Researcher: The surface this nanobody covers is a helix, a strand near the N-terminus and the neighboring loops of a TIGR01244 family phosphatase from Pseudomonadota.

The target sequence is: MKIVEVTSRVAVSEQVGLADVPAIAAAGFKVLINNRPDGEAPGQPTSAEFAAAAAENGLKYVYYPVNGMNFPGPDLPALAAAFDNAEGPVLAFCRSGTRSINLWLATRSAEDMPVALRRARSLGYDLSFIGQR

The starting nanobody is: QVQLQESGGGLVQAGGSLRLSCAVSGSDAYILHMGWYRQAPGKQREFVASIILKEFTRYRDSVKGRFTISRDNAKNTVYLQMNSLKPEDTAVYYCNAILNLNLGRGGLQQYWGQGTQVTVSS

Predicted starting complex, target first:
């Protein structure tokens, strides 16, 4: 799976496997954010399965599902806290990482937005979810 | 096969310094995490320091300010600079790495080195 460093404390990735959860915790990630709604693809692990695997490994799990119909989701302040107030690095995933990096951008302050946008653009992601190019 | 090779261990007087190295070979896979653990005789293996992604570092409290972890991504090598060594730092030091092998689901794999002895005499 593709894992991309966004900042020194935030990475985004493609769909994570349940078997990856122990290694994600062992690597030092403190929060796993799932931005992919359950049921998008055959064989996709459920949020409940990720929650159980994360709990077994001492990893905080956040389910914040979005698609084109509900972006940027119902509670941006809570999502910002999950990104910013973690005790260590945060990994957020969806199908390709695109929704996850757009959500991270949506949680940036106006002061931080110019730098955050330059970073996301340099990584080559489609930023249309937040209305950028 | 993926191999982790530690070097730089040895005997040193208290207050001295050592620099450990660990090179990862046998794969071009992205290295998500590199770190150091240690085990003294009769004790459980304990975390020392790690670097995740490119630059996020973590340290065991008892080594903060004395040990510095760094990595050279071009060489797939992690270093542990150990300064102000104490007799209680005496242990076998193990390198650990987590690689993304891009095998789809379950592509993250953890590897351990064979260990290098560090002995700090009083």
């Amino acid at each position: 799976m593709k894992i991309v460093e966004v900042t020194s404390r935030v990475a985004v990735s493609e769909q994570v496997g349940l078997a990856d959860v122990p290694a994600i915790a062992a690597a030092g990630f403190k929060v796993l954010i799932n931005n992919r709604p359950d049921g998008e693809a055959p064989g996709q692990p459920t949020s409940a399965e990720f929650a159980a695997a994360a709990a077994e490994n001492g990893l905080k799990y956040v389910y914040y599902p979005v698609n084109g119909m509900n972006f940027p989701g119902p509670d941006l302040p809570a999502l910002a806290a999950a990104f910013d107030n973690a005790e260590g690095p945060v990994l957020a995933f969806c199908r390709s990482g695109t929704r996850s990096i757009n959500l991270w951008l949506a949680t940036r302050s106006a002061e931080d937005m110019p730098v955050a946008l330059r970073r996301a653009r340099s990584l080559g992601y489609d930023l249309s979810f937040i209305g950028q190019r | 096969q993926v191999q982790l090779q530690e070097s730089g261990g040895g005997l040193v007087q208290a207050g001295g310094s050592l620099r450990l190295s660990c090179a990862v070979s046998g794969s071009d896979a992205y290295i998500l995490h590199m770190g150091w653990y240690r085990q003294a005789p009769g004790k459980q293996r304990e975390f020392v320091a790690s670097i995740i992604l490119k630059e996020f570092t973590r340290y065991r409290d008892s080594v903060k300010g004395r040990f510095t972890i760094s990595r050279d991504n071009a060489k797939n090598t992690v270093y542990l600079q150990m300064n102000s060594l104490k007799p209680e730092d005496t242990a076998v030091y193990y390198c650990n790495a987590i690689l993304n092998l891009n095998l789809g689901r379950g592509g993250l794999q953890q590897y351990w080195g064979q260990g290098t002895q560090v002995t700090v005499s009083s």

How do they meet?

Modeller: Numbering each chain sequentially, without an antibody scheme, binder L32, H33, I52 and I98 gather around A27 on the target helix. CDR2 also reaches target E5, S8, R9 and P89, while CDR3 meets M1 and D20. The structures are predictions, and every verdict on binding is computed from them rather than measured.

Researcher: What does H33S do in CDR1?

Modeller: It is favored by the calculation and becomes the incumbent, the design that new mutations build on and are compared with. Serine still touches target A27, though without histidine's hydrogen bond to that backbone. Binder R58 and L108 gain contacts with target K30 and I24, while I98 leaves A23, so a smaller residue may let the interface resettle.

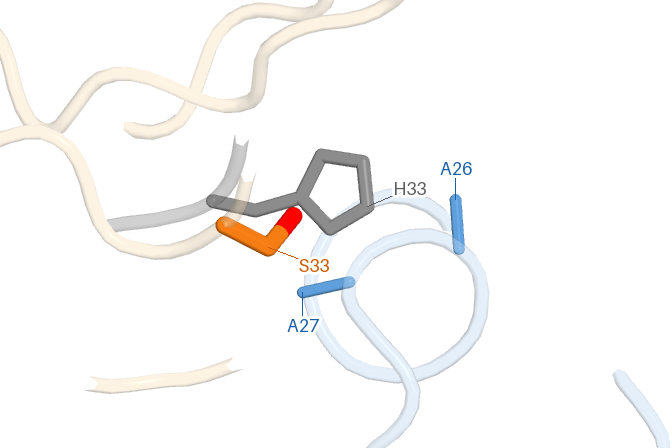
H33S beside target A26 and A27, with the old side chain gray, the new one orange and target residues blue. Each close-up shows one of several predicted models, with close polar atoms joined by dashes; only those that persist from model to model count as bonds in the text.

Researcher: And N102G in CDR3?

Modeller: A predicted loss. Asparagine hydrogen-bonds to the backbone of target M1, whereas glycine only grazes that residue, which probably loosens the loop's hold.

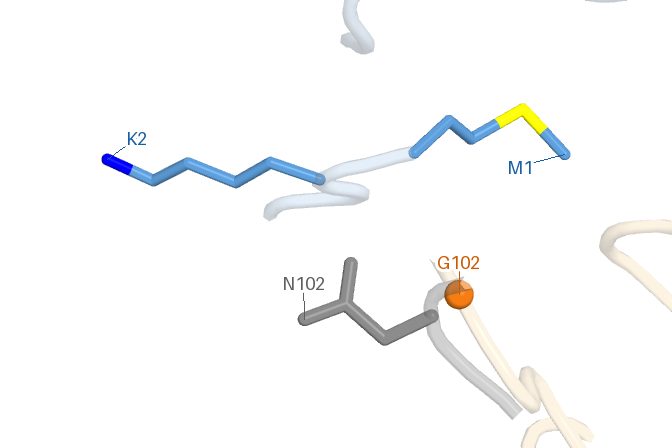
N102G near target M1 and K2.

Researcher: How does F56E fare in CDR2?

Modeller: It is expected to reduce affinity. Phenylalanine lies against target R9, G88 and P89. Glutamate forms a salt bridge with R9 but loses G88, and the charge pair apparently cannot replace the ring's broad contact.

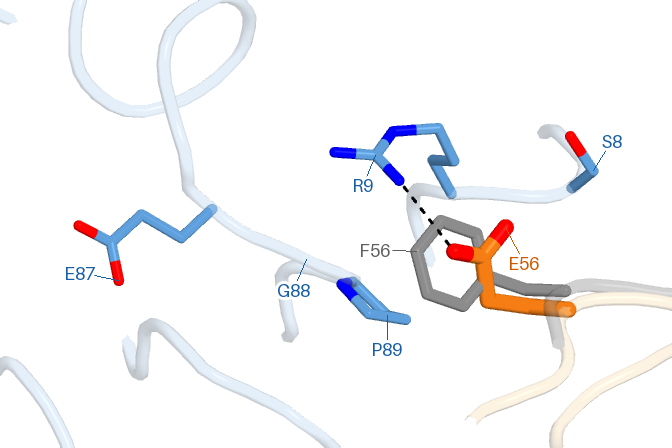
F56E with target R9, G88 and P89.

Researcher: What about its neighbor, E55V?

Modeller: Strongly disfavored by the calculation. Glutamate rests against target S8, and the valine variant cannot be placed reliably. That modest contact doesn't explain so large an effect.

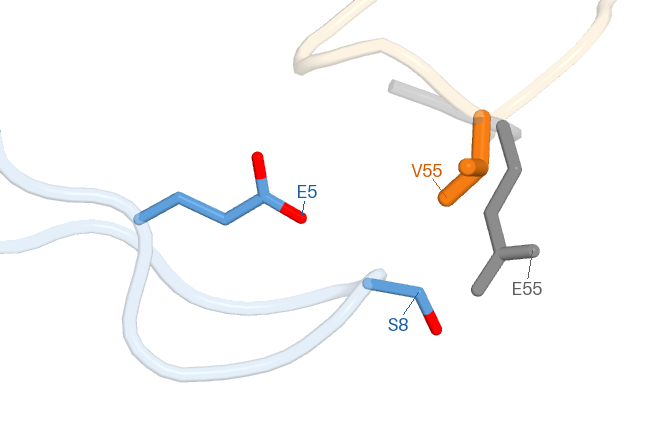
E55V near target E5 and S8.

Researcher: And L53R?

Modeller: A large predicted loss. Leucine nestles against target E5, A11 and F29; with arginine, no dependable binding arrangement emerges. Despite the nearby glutamate, this mostly nonpolar spot probably suits a long, charged side chain poorly.

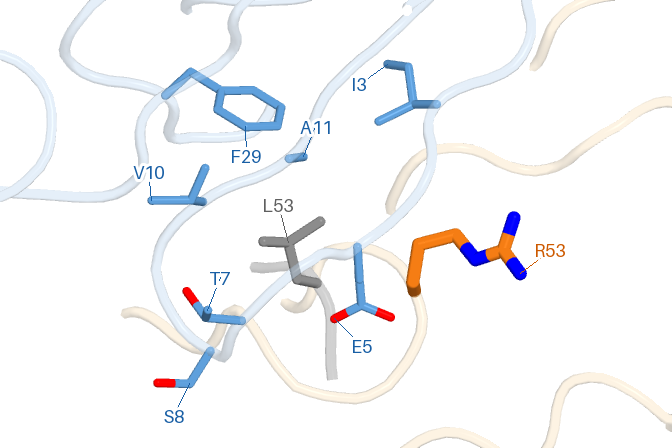
L53R among target E5, A11 and F29.

Researcher: What happens with I52T?

Modeller: It is expected to reduce affinity sharply. Isoleucine touches target A27, G28 and P89, and the variant's placement is uncertain. Threonine is also branched, but smaller and polar, so hydrophobic bulk may be what matters.

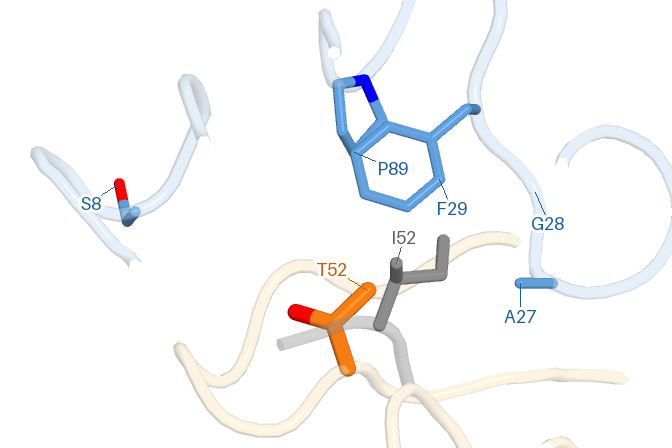
I52T overlaid on the incumbent's pose, with target A27, G28 and P89.

Researcher: Back in CDR1, what about L32P+S33R?

Modeller: The calculation heavily disfavors the pair. In the incumbent, both positions touch target A27, and leucine also meets F29; the variant gives no trustworthy complex. Proline could distort the loop, or arginine could crowd the helix, but their effects cannot be separated.

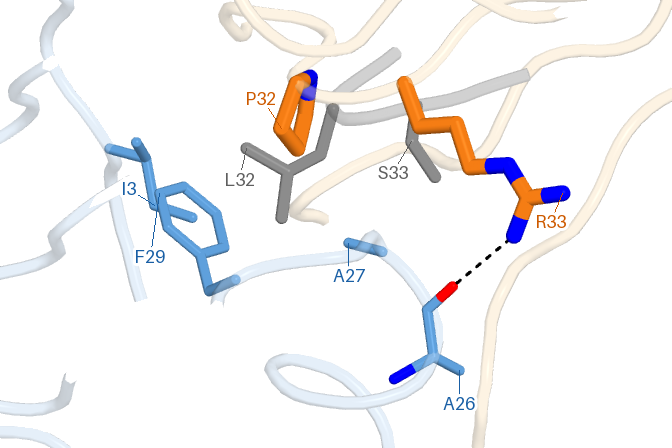
L32P+S33R beside target A27 and F29.

Researcher: And L32Y+S33R?

Modeller: Another large predicted loss, again with no reliable structure to compare against those contacts. The shared arginine is a suspect, but both variants also remove the leucine.

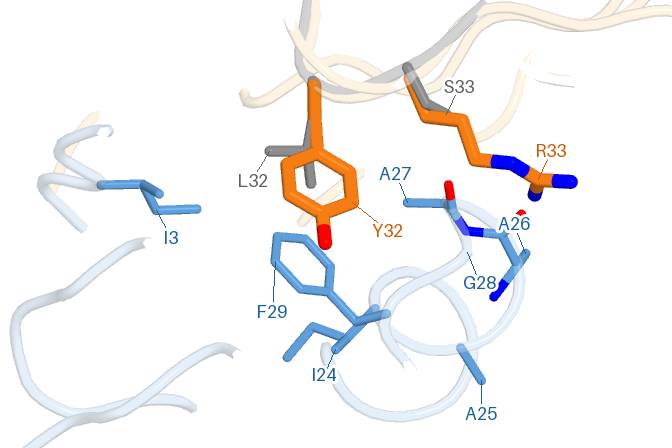
L32Y+S33R overlaid on the incumbent's pose, with target I3, A27 and F29.

Researcher: What does Y30R+I98V do across CDR1 and CDR3?

Modeller: It brings a large predicted gain, and both mutations join the incumbent. Tyrosine only brushes target E5, and arginine finds no lasting partner. Valine reaches target A23, A26 and A27, where isoleucine meets just A27. Binder R105 also picks up target Q15 and V16, and binder L108 trades A23 for I3. The shorter valine may fit the alanine-rich helix more closely, though neither mutation can be credited alone.

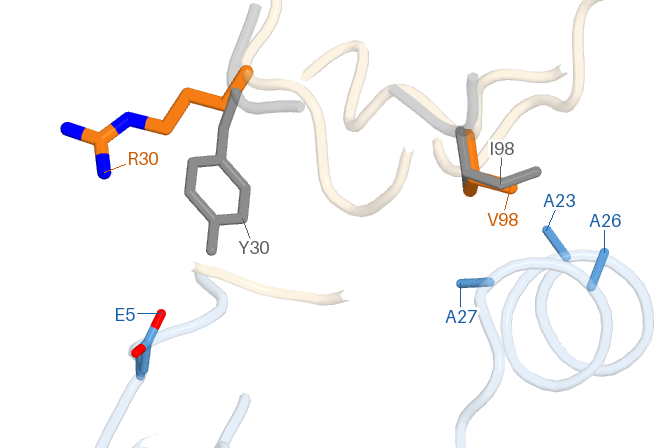
Y30R+I98V with target E5, A23, A26 and A27.

Researcher: How about G107E in CDR3?

Modeller: It is disfavored by the calculation. Glutamate keeps glycine's backbone hydrogen bond to target D20 and adds a bond to the M1 backbone, but binder R105 loses target Q15, V16 and G17. The new bond seems to cost packing elsewhere in the loop.

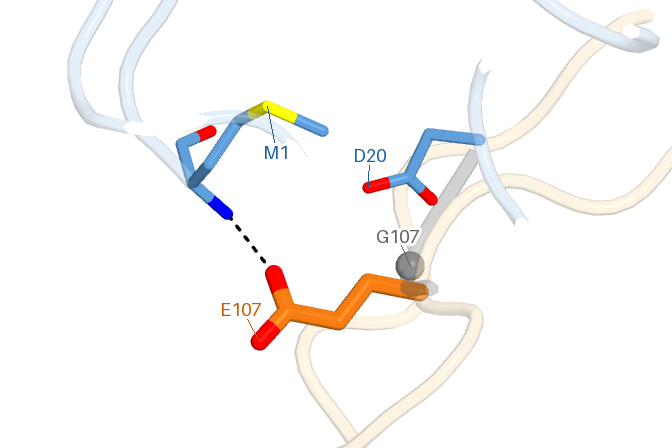
G107E near target M1 and D20.

Researcher: And G104S?

Modeller: That is expected to reduce affinity. Glycine hardly reaches target M1 and serine has no stable contact, yet binder R105 again leaves target Q15 through G17. Glycine may permit a loop shape that serine resists.

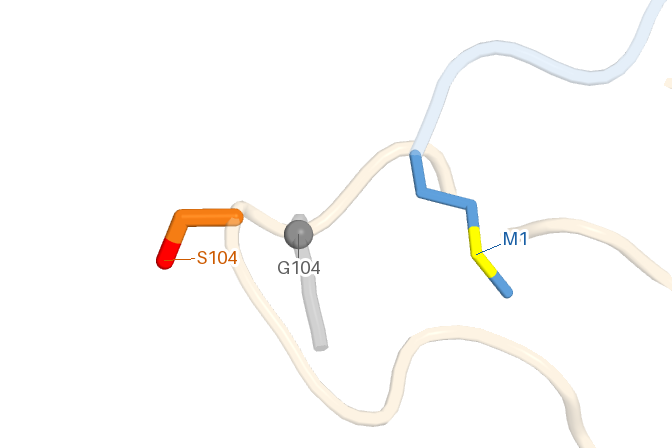
G104S near target M1.

Researcher: What does S33A change?

Modeller: It gives a predicted loss. Both residues touch target A27, so the contacts don't explain it, although serine's hydroxyl may contribute something alanine cannot.

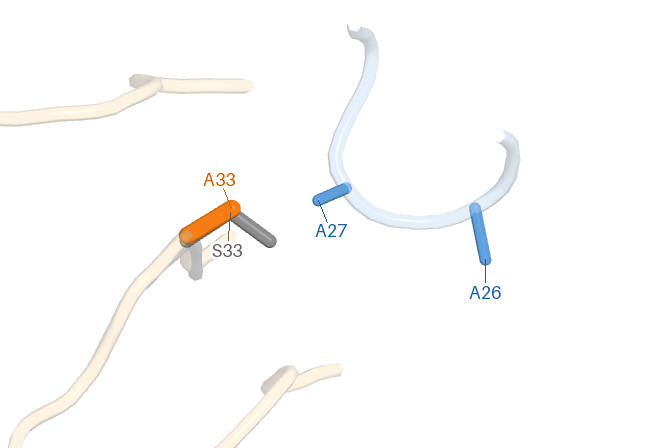
S33A beside target A26 and A27.

Researcher: How does F56S compare?

Modeller: The calculation disfavors it. The ring's contacts with target R9, G88 and P89 give way to a faint touch on S8 and P89. Binder R30 gains a hydrogen bond to the target I3 backbone and binder I52 reaches F29, apparently without making up for the ring.

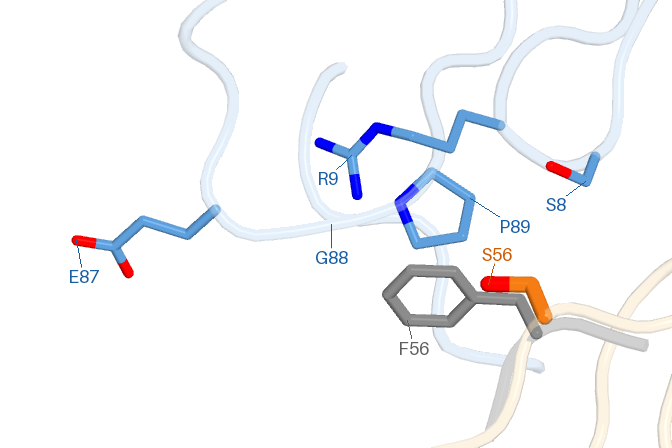
F56S with target S8, R9, G88 and P89.

Researcher: And Q110L in CDR3?

Modeller: Predicted affinity is about the same, so the incumbent stays. Leucine settles on target A26, which glutamine only skims, but binder N102 loses its hydrogen bond to target M1. The two effects may cancel.

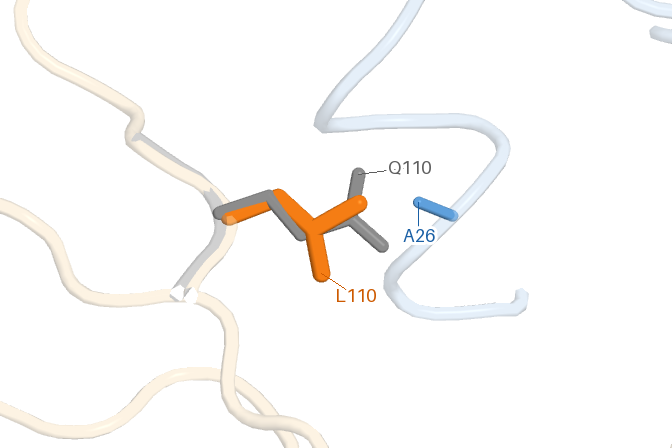
Q110L beside target A26.

Researcher: What about reversing a charge with R105E?

Modeller: It is essentially neutral in the calculation, and arginine stays. Both side chains lie along target Q15, V16 and G17. Glutamate removes a like-charge encounter with target R36 but gives up a hydrogen bond to the G43 backbone, plausibly an even trade.

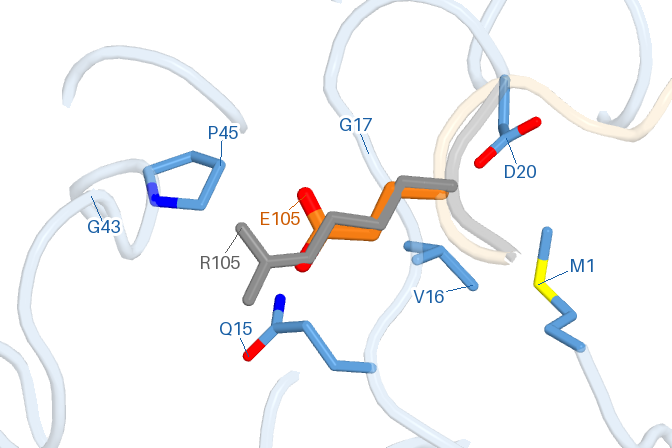
R105E with target Q15, V16, G17 and G43.

Researcher: And F56Y?

Modeller: It is expected to enhance affinity and is kept. Tyrosine covers target R9, G88 and P89 just as phenylalanine does. Alongside the glutamate and serine variants, this suggests a preference for an aromatic ring, though the contacts don't show why the hydroxyl helps.

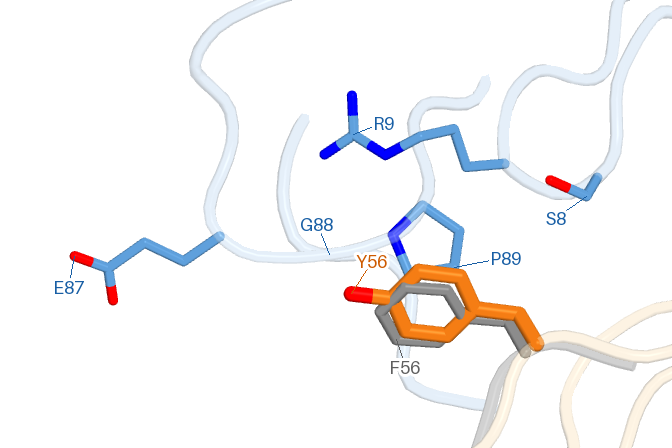
F56Y with target R9, G88 and P89.

Researcher: Which design comes out best overall?

Modeller: The one carrying Y30R+H33S+F56Y+I98V, a large predicted gain over the start, with a confidently modelled interface.

Its sequence is: QVQLQESGGGLVQAGGSLRLSCAVSGSDARILSMGWYRQAPGKQREFVASIILKEYTRYRDSVKGRFTISRDNAKNTVYLQMNSLKPEDTAVYYCNAVLNLNLGRGGLQQYWGQGTQVTVSS

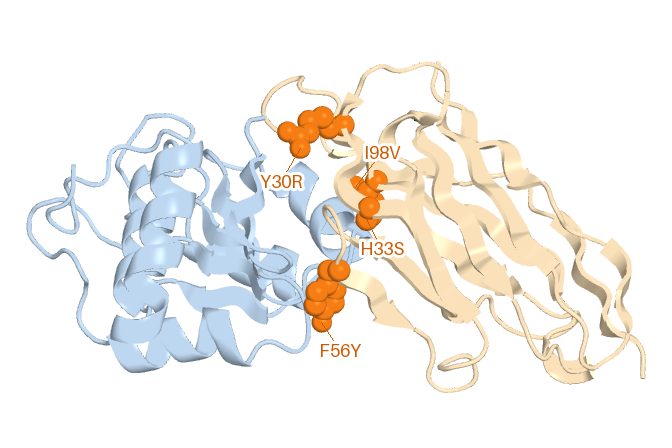
The whole final complex, with the target pale blue, the binder pale orange and side chains that differ from the start as orange spheres.

Researcher: So what does this target want from a binder?

Modeller: The predictions favor compact nonpolar side chains around target A27 and F29, supplied by binder L32, I52, L53 and V98, though valine's advantage is seen only together with R30. They prefer serine at binder position 33, which hydrogen-bonds to the A27 backbone in the final model, and an aromatic at 56, best tyrosine, against target R9, G88 and P89.

In CDR3, binder N100 and N102 hydrogen-bond to the target M1 backbone, the backbone of binder 106 to 108 bonds to target D20, and L108 adds hydrophobic contact. Binder position 105 accepts either charge while lying along target Q15 through G17.

The calculations argue against replacing the binder's glycines at 104 and 107, trimming N102, removing the ring at 56, putting polar residues at 52 or 53, swapping E55 for valine, or combining arginine at 33 with a replacement for L32. An added salt bridge or hydrogen bond is not expected to pay here when existing packing is lost with it.